# Tuning a minibinder against a Muribaculaceae hydrolase

The target is an alpha/beta hydrolase from Muribaculaceae bacteria, and its sequence here may be one domain of the protein. The site centers on a helical surface that mixes hydrophobic side chains with arginines. A 90-residue minibinder lays its beta strands across it.

Target sequence: MADGYIESRMADHIASGSARRTAAPMGIRKGVAAALNALSLVSVTTFAQGRVVDVQSPSMRVFVPSKPSGMALVACPGGGYSKVAADHEGYDWAPFFNSLGVTYAVLDYTLPDGDRSRPLTDVADAFRVLADNAEEWHVDISRTGIMGFSAGGHLASIMANAAVPECRPAFQILFYPVVSLMPEITHPGTAAQFLGDADSPELRARYSSELQASPSTPPALLLLSADDKVVDPLNSINYFLAMRRHGVDASLHIYPSGGHGWGYRRDQMASHNAVMVELAAWIRKRQEKL

Starting binder: DDDDEVAVRLLDDNTAEIRFRDNEVVIDLDRLEQTVRLEDGDEPYIILAFRFEETGELFIFVYNENNQIVASLTVTLESLRRRRFVRAED

A model of the two together, with the target as the first chain:
């Protein structure tokens, strides 16, 4: 039997688009608008209707845009390795990435519970599933990146520094990530859940991406708040510095406030618009270069 | 399939009109980033408009009250100023 089954679930994408039967097209004013448009152009989009595919192994939801660019993204939600906060650090981002032509996969990864191989295997399997379905989902695996929030950022950064080139994401996008497992700046709960009984200084260093960055580390976008009291901003700052020292194309954006865990929560992050602007610009720049 | 459209046209050198459903709002093209409110009956929407200076692109995202993007459009300022109809692609 194959390693997993892919099940297509079209019914689950309705809420994201409000796409069901939203109002009739806005054509009722076109005659008047045409006369008023002697000076300018008008264009249209709906949130383009895409497909939603539920993958069971690994547990993952894939949002395929109607106008794919070939770029894809695997999102690793946060939750301290104690839960997977898949709404505001996962599914809620799908219309944004799909509008940019990005095939967007939210990974509901297996929590480590002391066995770090569980989430790591799920990320590797997510990339394999995207590769196996590349034609149908309009994915270029060589243009597939990883995204992570909080503890999911830790997971994403580890995969970004994977030793095997074929498994390495093409880019990384990290929101207020845990990066380091070093005691001085780590999120203790994340380190405990990831390492379990195997906790040692050597393993902490091995799974601290600021200590593993290399010239092969893919381009990175780091987004966080200066007032984060849950995950020390030094996680991002130290990783950025390490990547720059290795010549990695890295961008670091520290917003004045917002705390931890804002994700897609517009009402909780005063800089939400700035995050969206910078993220869109960064993605478009990569789409031109890839 | 939701065929709701968001559209934009130039009103003058520095001003554009965004239309969503049967409602219009005006944005200032000199601003690199802005949000404006739009009401469709009792349904509130927020429109985020921003410019990417490197490519000359204007991005428009329409959010519903649940903070979900329900429509989007990307145009270049150059093509908007050439006064052609610009439609978001389906």
């Amino acid at each position: 039997m194959a390693d997993g089954y892919i099940e297509s679930r079209m019914a689950d994408h309705i809420a994201s688009g409000s796409a069901r039967r939203t109002a009739a097209p806005m054509g009722i004013r076109k005659g008047v608008a045409a006369a008023l448009n002697a000076l300018s152009l008008v264009s249209v989009t709906t949130f383009a209707q895409g497909r939603v595919v539920d993958v069971q192994s690994p547990s993952m939801r894939v949002f395929v845009p109607s106008k794919p660019s070939g770029m894809a993204l695997v999102a690793c939600p946060g939750g301290g390795y104690s839960k997977v906060a898949a709404d505001h650090e996962g599914y809620d981002w799908a219309p944004f990435f799909n509008s940019l032509g990005v095939t967007y996969a939210v990974l509901d990864y297996t929590l480590p519970d002391g066995d770090r191989s569980r989430p790591l295997t799920d990320v590797a399997d997510a990339f394999r599933v995207l590769a196996d379905n590349a034609e149908e989902w309009h994915v270029d695996i060589s243009r597939t990146g990883i995204m992570g929030f909080s503890a999911g950022g830790h997971l994403a950064s580890i995969m970004a520094n994977a030793a095997v080139p074929e498994c390495r994401p093409a880019f990384q996008i990290l929101f207020y990530p845990v990066v380091s497992l070093m005691p001085e700046i780590t999120h203790p709960g994340t380190a405990a859940q990831f390492l379990g009984d195997a906790d040692s200084p050597e393993l902490r260093a091995r799974y601290s991406s600021e200590l593993q960055a290399s010239p092969s580390t893919p381009p990175a976008l780091l987004l966080l708040s200066a007032d984060d009291k849950v995950v020390d901003p030094l996680n991002s700052i130290n990783y950025f510095l390490a990547m720059r020292r290795h010549g990695v194309d890295a961008s670091l954006h520290i917003y004045p406030s917002g705390g931890h865990g804002w994700g897609y929560r517009r009402d909780q992050m005063a800089s939400h618009n700035a995050v969206m602007v910078e993220l869109a610009a960064w993605i478009r720049k990569r789409q031109e270069k890839l | 399939d939701d065929d709701d459209e968001v559209a934009v046209r130039l009103l003058d050198d520095n001003t554009a009109e965004i239309r969503f459903r049967d409602n219009e709002v005006v944005i200032d093209l000199d601003r690199l980033e802005q949000t404006v409110r739009l009401e469709d009956g009792d349904e509130p929407y927020i429109i985020l408009a921003f410019r990417f200076e490197e490519t000359g692109e204007l991005f428009i995202f329409v959010y519903n009250e649940n903070n979900q993007i329900v429509a989007s459009l990307t145009v270049t300022l150059e093509s908007l100023r050439r006064r052609r109809f610009v439609r978001a692609e389906d």

All structures and outcomes below are model predictions, and none has been checked by experiment. Each candidate adds mutations to the best binder so far, called the reference, and is compared with it. Mutated residues always belong to the binder.

## 1. What does F61→M do?

F61, on strand 6, packs against target F96. With methionine there, the candidate is predicted to bind worse and is set aside. It has no reliable pose, so its contacts are unknown. A flexible chain is probably a poor substitute for a flat ring beside another aromatic residue.

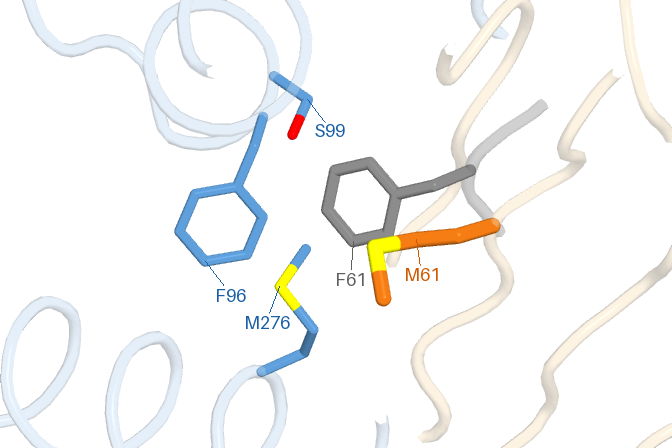
F61→M near target F96, S99 and M276, with the old side chain gray, the new one orange and target residues blue. Throughout, dashed lines are the polar contacts of just the one model drawn; a bond that most other predictions lack is treated as absent in the text.

## 2. How do D2→K and S72→R fare?

D2, in the binder's opening loop, grazes target F47, while S72 on strand 7 lightly touches target T46 and S99. The pair is expected to hurt, and the reference stays. No dependable pose emerges. Arginine may be too large for the serine's place, but the charge reversal at position 2 could also be responsible.

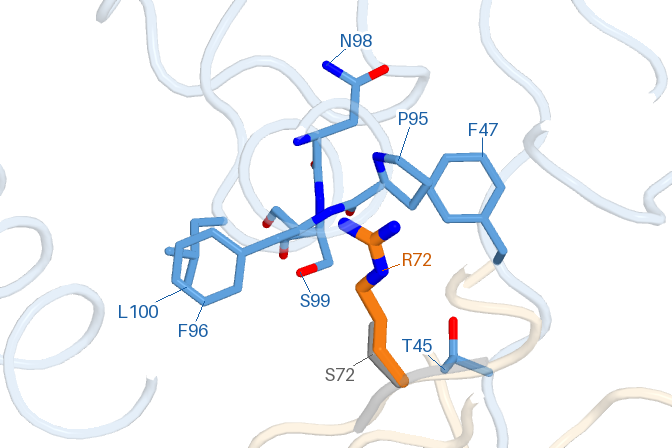
S72→R laid onto the reference pose, near target F47, F96 and S99.

## 3. What comes of A7→R and E57→V?

A7 on strand 1 has no lasting target contact. E57 on strand 6 forms a salt bridge with target R284, though it also lies near the like charge of target E288. This candidate is predicted to bind worse and is dropped. Its placement is uncertain. Valine cannot form the salt bridge, a plausible cost, although the new arginine may contribute.

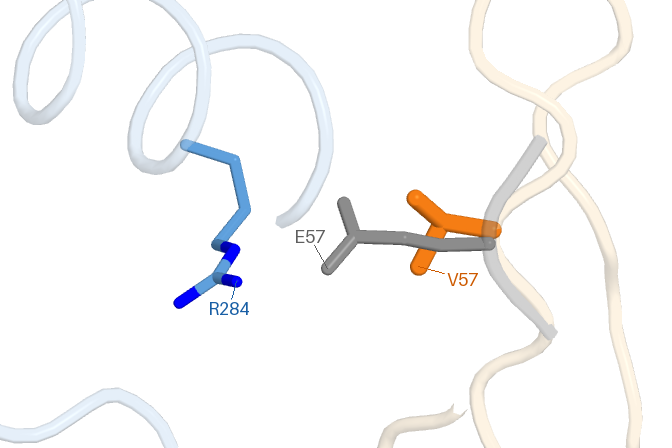
E57→V laid onto the reference pose, beside target R284.

## 4. What about D22→G with R84→Y?

D22 sits in a loop without steady target contact, and R84 on the binder's helix just brushes target L41. Predicted binding is about the same, so neither mutation is kept. G22 stays free of the target and Y84 grazes target S40. The pose shifts, bringing binder R9, L73 and R83 against target L41, V44 and V42, respectively, to no clear benefit.

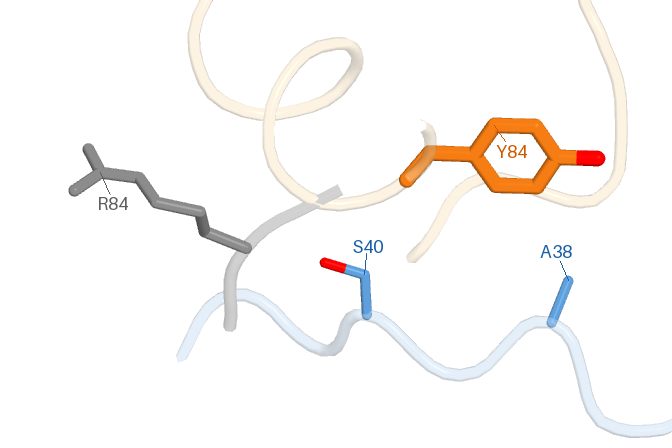
R84→Y near target A38 and S40, with the old binder laid onto the new pose.

## 5. Where do R9→S and Y63→T lead?

R9 on strand 1 makes no consistent target contact, whereas Y63 on strand 6 packs against target R266. Together the mutations are expected to hurt, leaving the reference unchanged. The candidate cannot be placed with confidence. A tyrosine ring offers arginine a broad surface that threonine lacks, which may explain the loss, but R9→S is not tested separately.

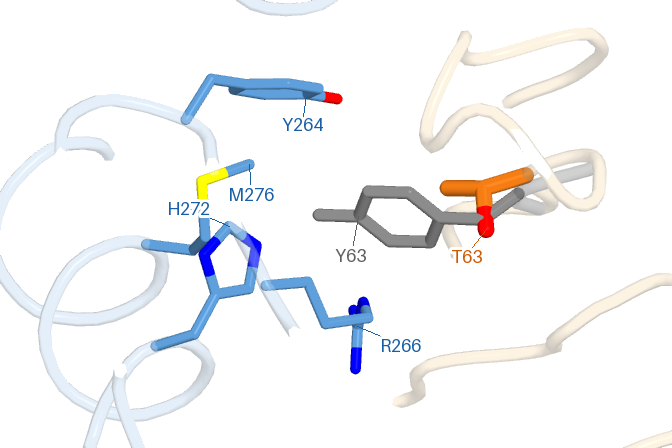
Y63→T laid onto the reference pose, near target Y264, R266, H272 and M276.

## 6. What follows from I46→E and L48→F?

Both positions are on strand 5, where I46 rests on target R266 and L48 on target N273 and M276. The candidate is predicted to bind far better and becomes the reference.

E46 now forms a salt bridge with target R266, and F48 packs on target N273 and V277. In the shifted pose, binder N67 hydrogen-bonds to target R266, binder F52 reaches target R284, and binder L73 meets target T45. Glutamate likely suits the arginine's charge while the ring covers more of the helix, though their shares cannot be separated.

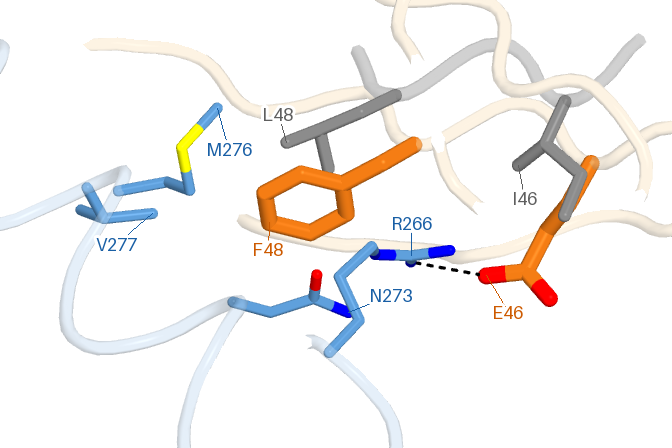
L48→F and I46→E with target R266, N273, M276 and V277.

## 7. How do A7→G, E46→K and L80→I play out?

In the current reference, A7 packs on target V44, E46 pairs with target R266, and L80 on the helix has no steady target contact. The combination is expected to hurt badly and is discarded. No trustworthy pose is found. The likeliest cause is that lysine turns attraction to the arginine into repulsion, although glycine could also loosen strand 1.

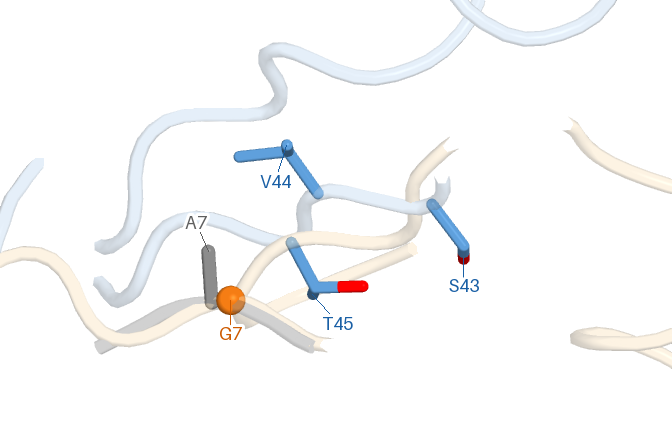
A7→G laid onto the reference pose, near target S43, V44 and T45.

## 8. What happens with E5→K, V6→I and E33→H?

In the opening loop, E5 packs on target T46 and V6 skims target T45 and F47. E33 on strand 4 lies against target V277. This candidate is predicted to bind much worse, so the reference holds.

The pose moves, K5 and H33 have no stable partners, and I6 only grazes target S43. Lost packing may matter, as may replacing two acids on a binder that faces arginines. No single mutation can be blamed.

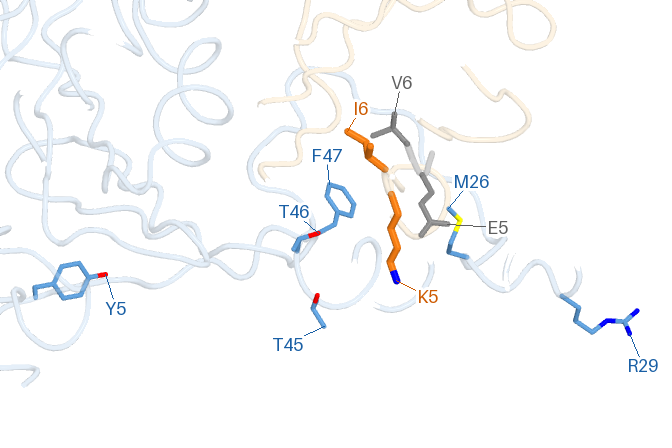
E5→K and V6→I among target Y5, M26, R29, T45, T46 and F47.

## 9. What is the effect of F52→L?

F52 on strand 5 packs against target A280, A281, R284 and L290. Leucine is expected to help, and this candidate takes over as the reference.

L52 keeps the contacts with the target's alanines. As the pose adjusts, binder T55 meets target R284, binder F59 leaves it, and binder F61 gains target M276. The smaller side chain touches less itself but may let the sheet settle more comfortably against the helix.

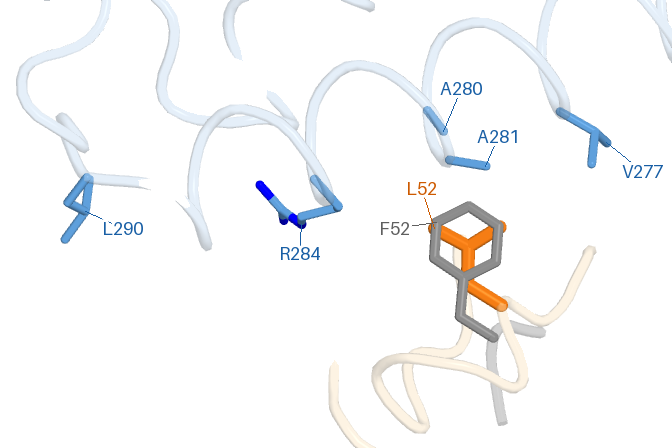
F52→L with target V277, A280, A281, R284 and L290.

## 10. Do D3→Y and T74→Q change the prediction?

D3 in the opening loop has no regular partner, and T74 on strand 7 lightly touches target S99 and R284. Predicted binding hardly changes, and the reference is retained. In a shifted pose, Y3 packs on target A48 and Q74 grazes target R284. These contacts seem too peripheral to count for much.

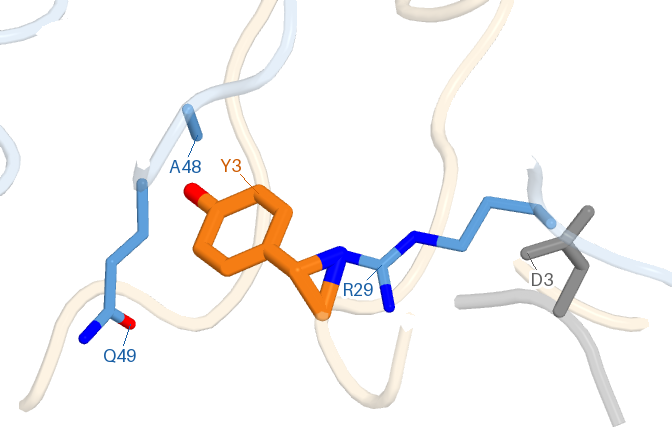
D3→Y near target R29, A48 and Q49, with the old binder laid onto the new pose.

## 11. What do D2→I, F61→W and T74→L bring?

D2 now has no steady target contact, F61 packs on target F96, S99 and M276, and T74 brushes target S99 and R284. The candidate is predicted to bind worse and is not carried forward.

I2 stays unengaged and L74 packs on target R284. W61 touches target F96, M276 and A280 and hydrogen-bonds to target S99. The pose shifts, and binder F59 gains target A280 and R284, but binder L52, T55 and I69 lose target A280, R284 and Y264, respectively. The bulky tryptophan may displace its neighbors, though it is not tested alone.

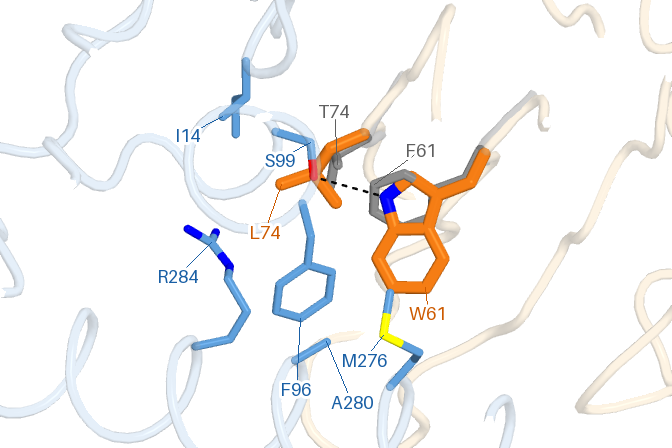
F61→W and T74→L near target F96, S99, M276, A280 and R284, with the old binder laid onto the new pose.

## 12. How does T74→I fare alone?

T74 makes only glancing contact with target S99 and R284. Isoleucine is expected to make little difference, so threonine stays. I74 skims the same residues and target L100. With a shift in pose, binder F59 gains target A280 while binder F61 loses target S99. Position 74 probably lies too near the rim for this extra hydrophobicity to pay.

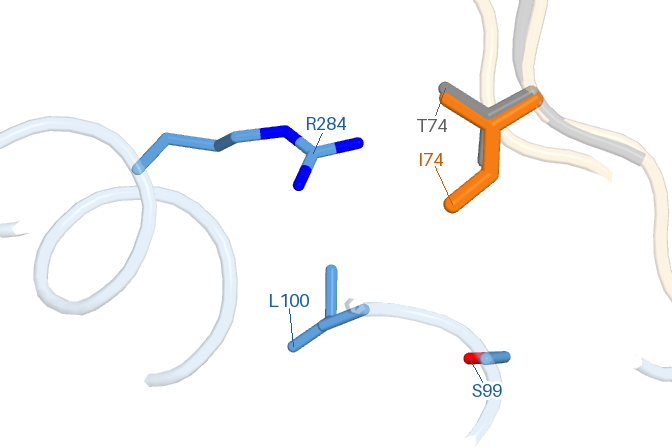
T74→I near target S99, L100 and R284, with the old binder laid onto the new pose.

## 13. What does F59→M do?

F59 on strand 6 packs against target L100. The candidate is predicted to bind about as well as the reference, which remains in place. M59 keeps that contact despite a shift in pose. Unlike position 61, this spot apparently accepts a hydrophobic side chain without a ring.

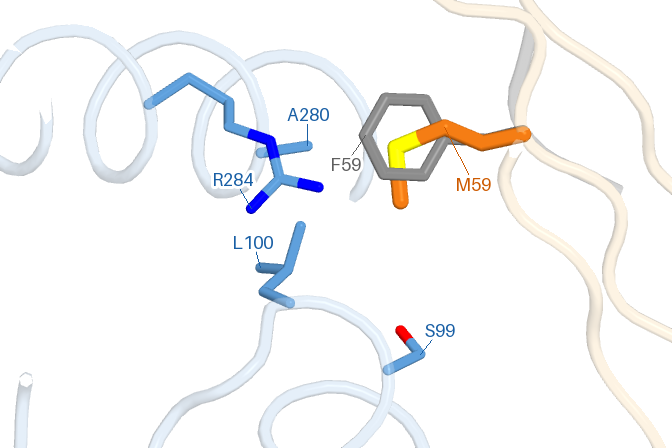
F59→M with target S99, L100, A280 and R284.

## 14. What comes of F50→L, L52→W and T74→D?

On strand 5, F50 covers target V277 and A280, and L52 covers target A280 and A281. T74 grazes target S99 and R284. These mutations are expected to hurt severely, and none is kept.

There is no convincing pose to inspect. Since leucine outperforms phenylalanine at position 52, tryptophan may well be too large. Shrinking F50 could also leave a gap, and the aspartate's part is unknown.

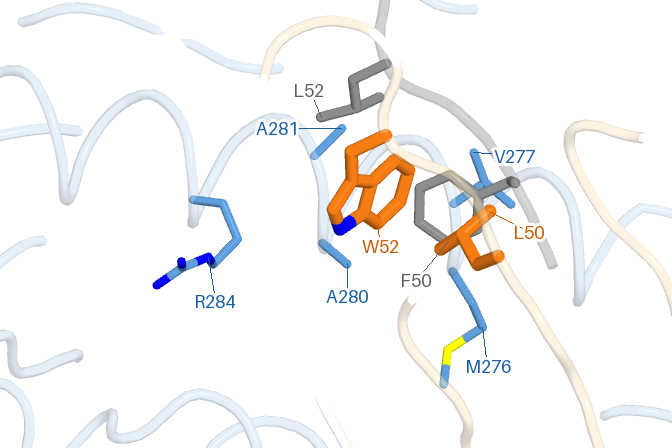
L52→W and F50→L with target M276, V277, A280, A281 and R284.

## 15. How do D3→Y, E5→N and E54→D fare?

All three are loop residues with no steady target contact in the reference. The candidate is predicted to bind better, and its mutations are kept.

The pose shifts, with Y3 packing on target Q49, N5 hydrogen-bonding to the backbone of target M10, and D54 just reaching target K285. Asparagine's amide can donate a hydrogen bond, which glutamate normally cannot. That, and the earlier neutral result for a candidate carrying D3→Y, make N5 a plausible contributor, but no candidate isolates it.

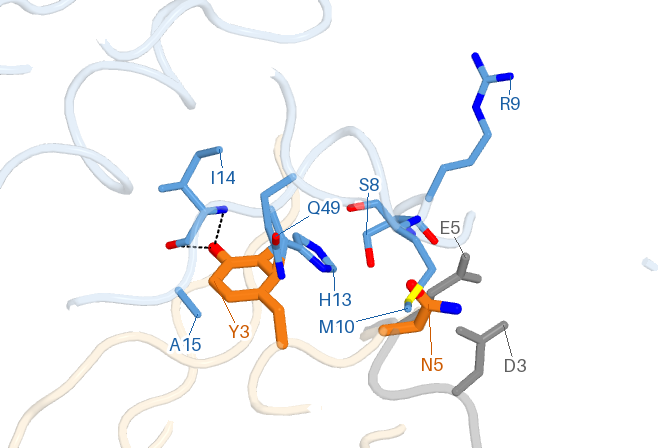
D3→Y and E5→N near target S8, R9, M10, H13 and Q49, with the old binder laid onto the new pose.

## Which design comes out on top?

Candidate 15 is the best overall, carrying D3→Y, E5→N, I46→E, L48→F, F52→L and E54→D. It is predicted to bind far better than the starting binder, with a confidently modelled interface.

Final binder: DDYDNVAVRLLDDNTAEIRFRDNEVVIDLDRLEQTVRLEDGDEPYEIFAFRLEDTGELFIFVYNENNQIVASLTVTLESLRRRRFVRAED

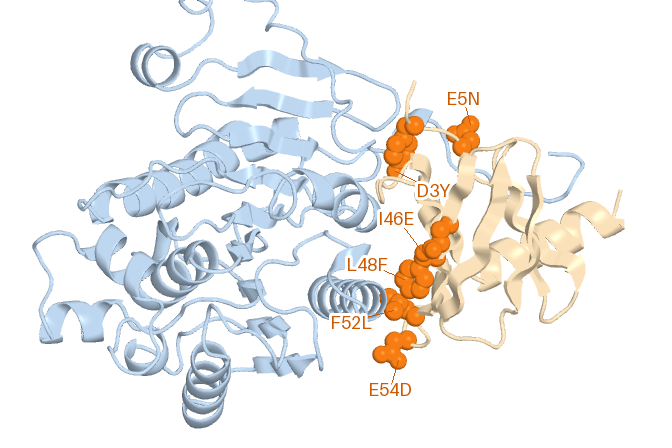
The final complex, with the target pale blue, the binder pale orange and side chains that differ from the start as orange spheres.

## What does this target want from a binder?

The predictions favor a hydrophobic face on strands 5 and 6, flanked by acids. Binder F48 and F50 cover the target helix from N273 to A280, and leucine suits position 52 against target A280 and A281. Position 61 does best with phenylalanine beside target F96, while position 59 accepts phenylalanine or methionine against target L100.

At the flanks, binder E46 and E57 pair with target R266 and R284, and binder Y63 and N67 also engage target R266. The final model adds a grip on the target's N-terminal segment, through binder N5 and backbone hydrogen bonds from binder V6 and V8 to target S8 and I6.

The clearest thing to avoid is methionine at position 61. Lysine at 46, valine at 57, threonine at 63 and tryptophan at 52 or 61 also look unfavorable, though each appears only alongside other mutations. Swaps at the rim, such as isoleucine at 74, offer little predicted gain.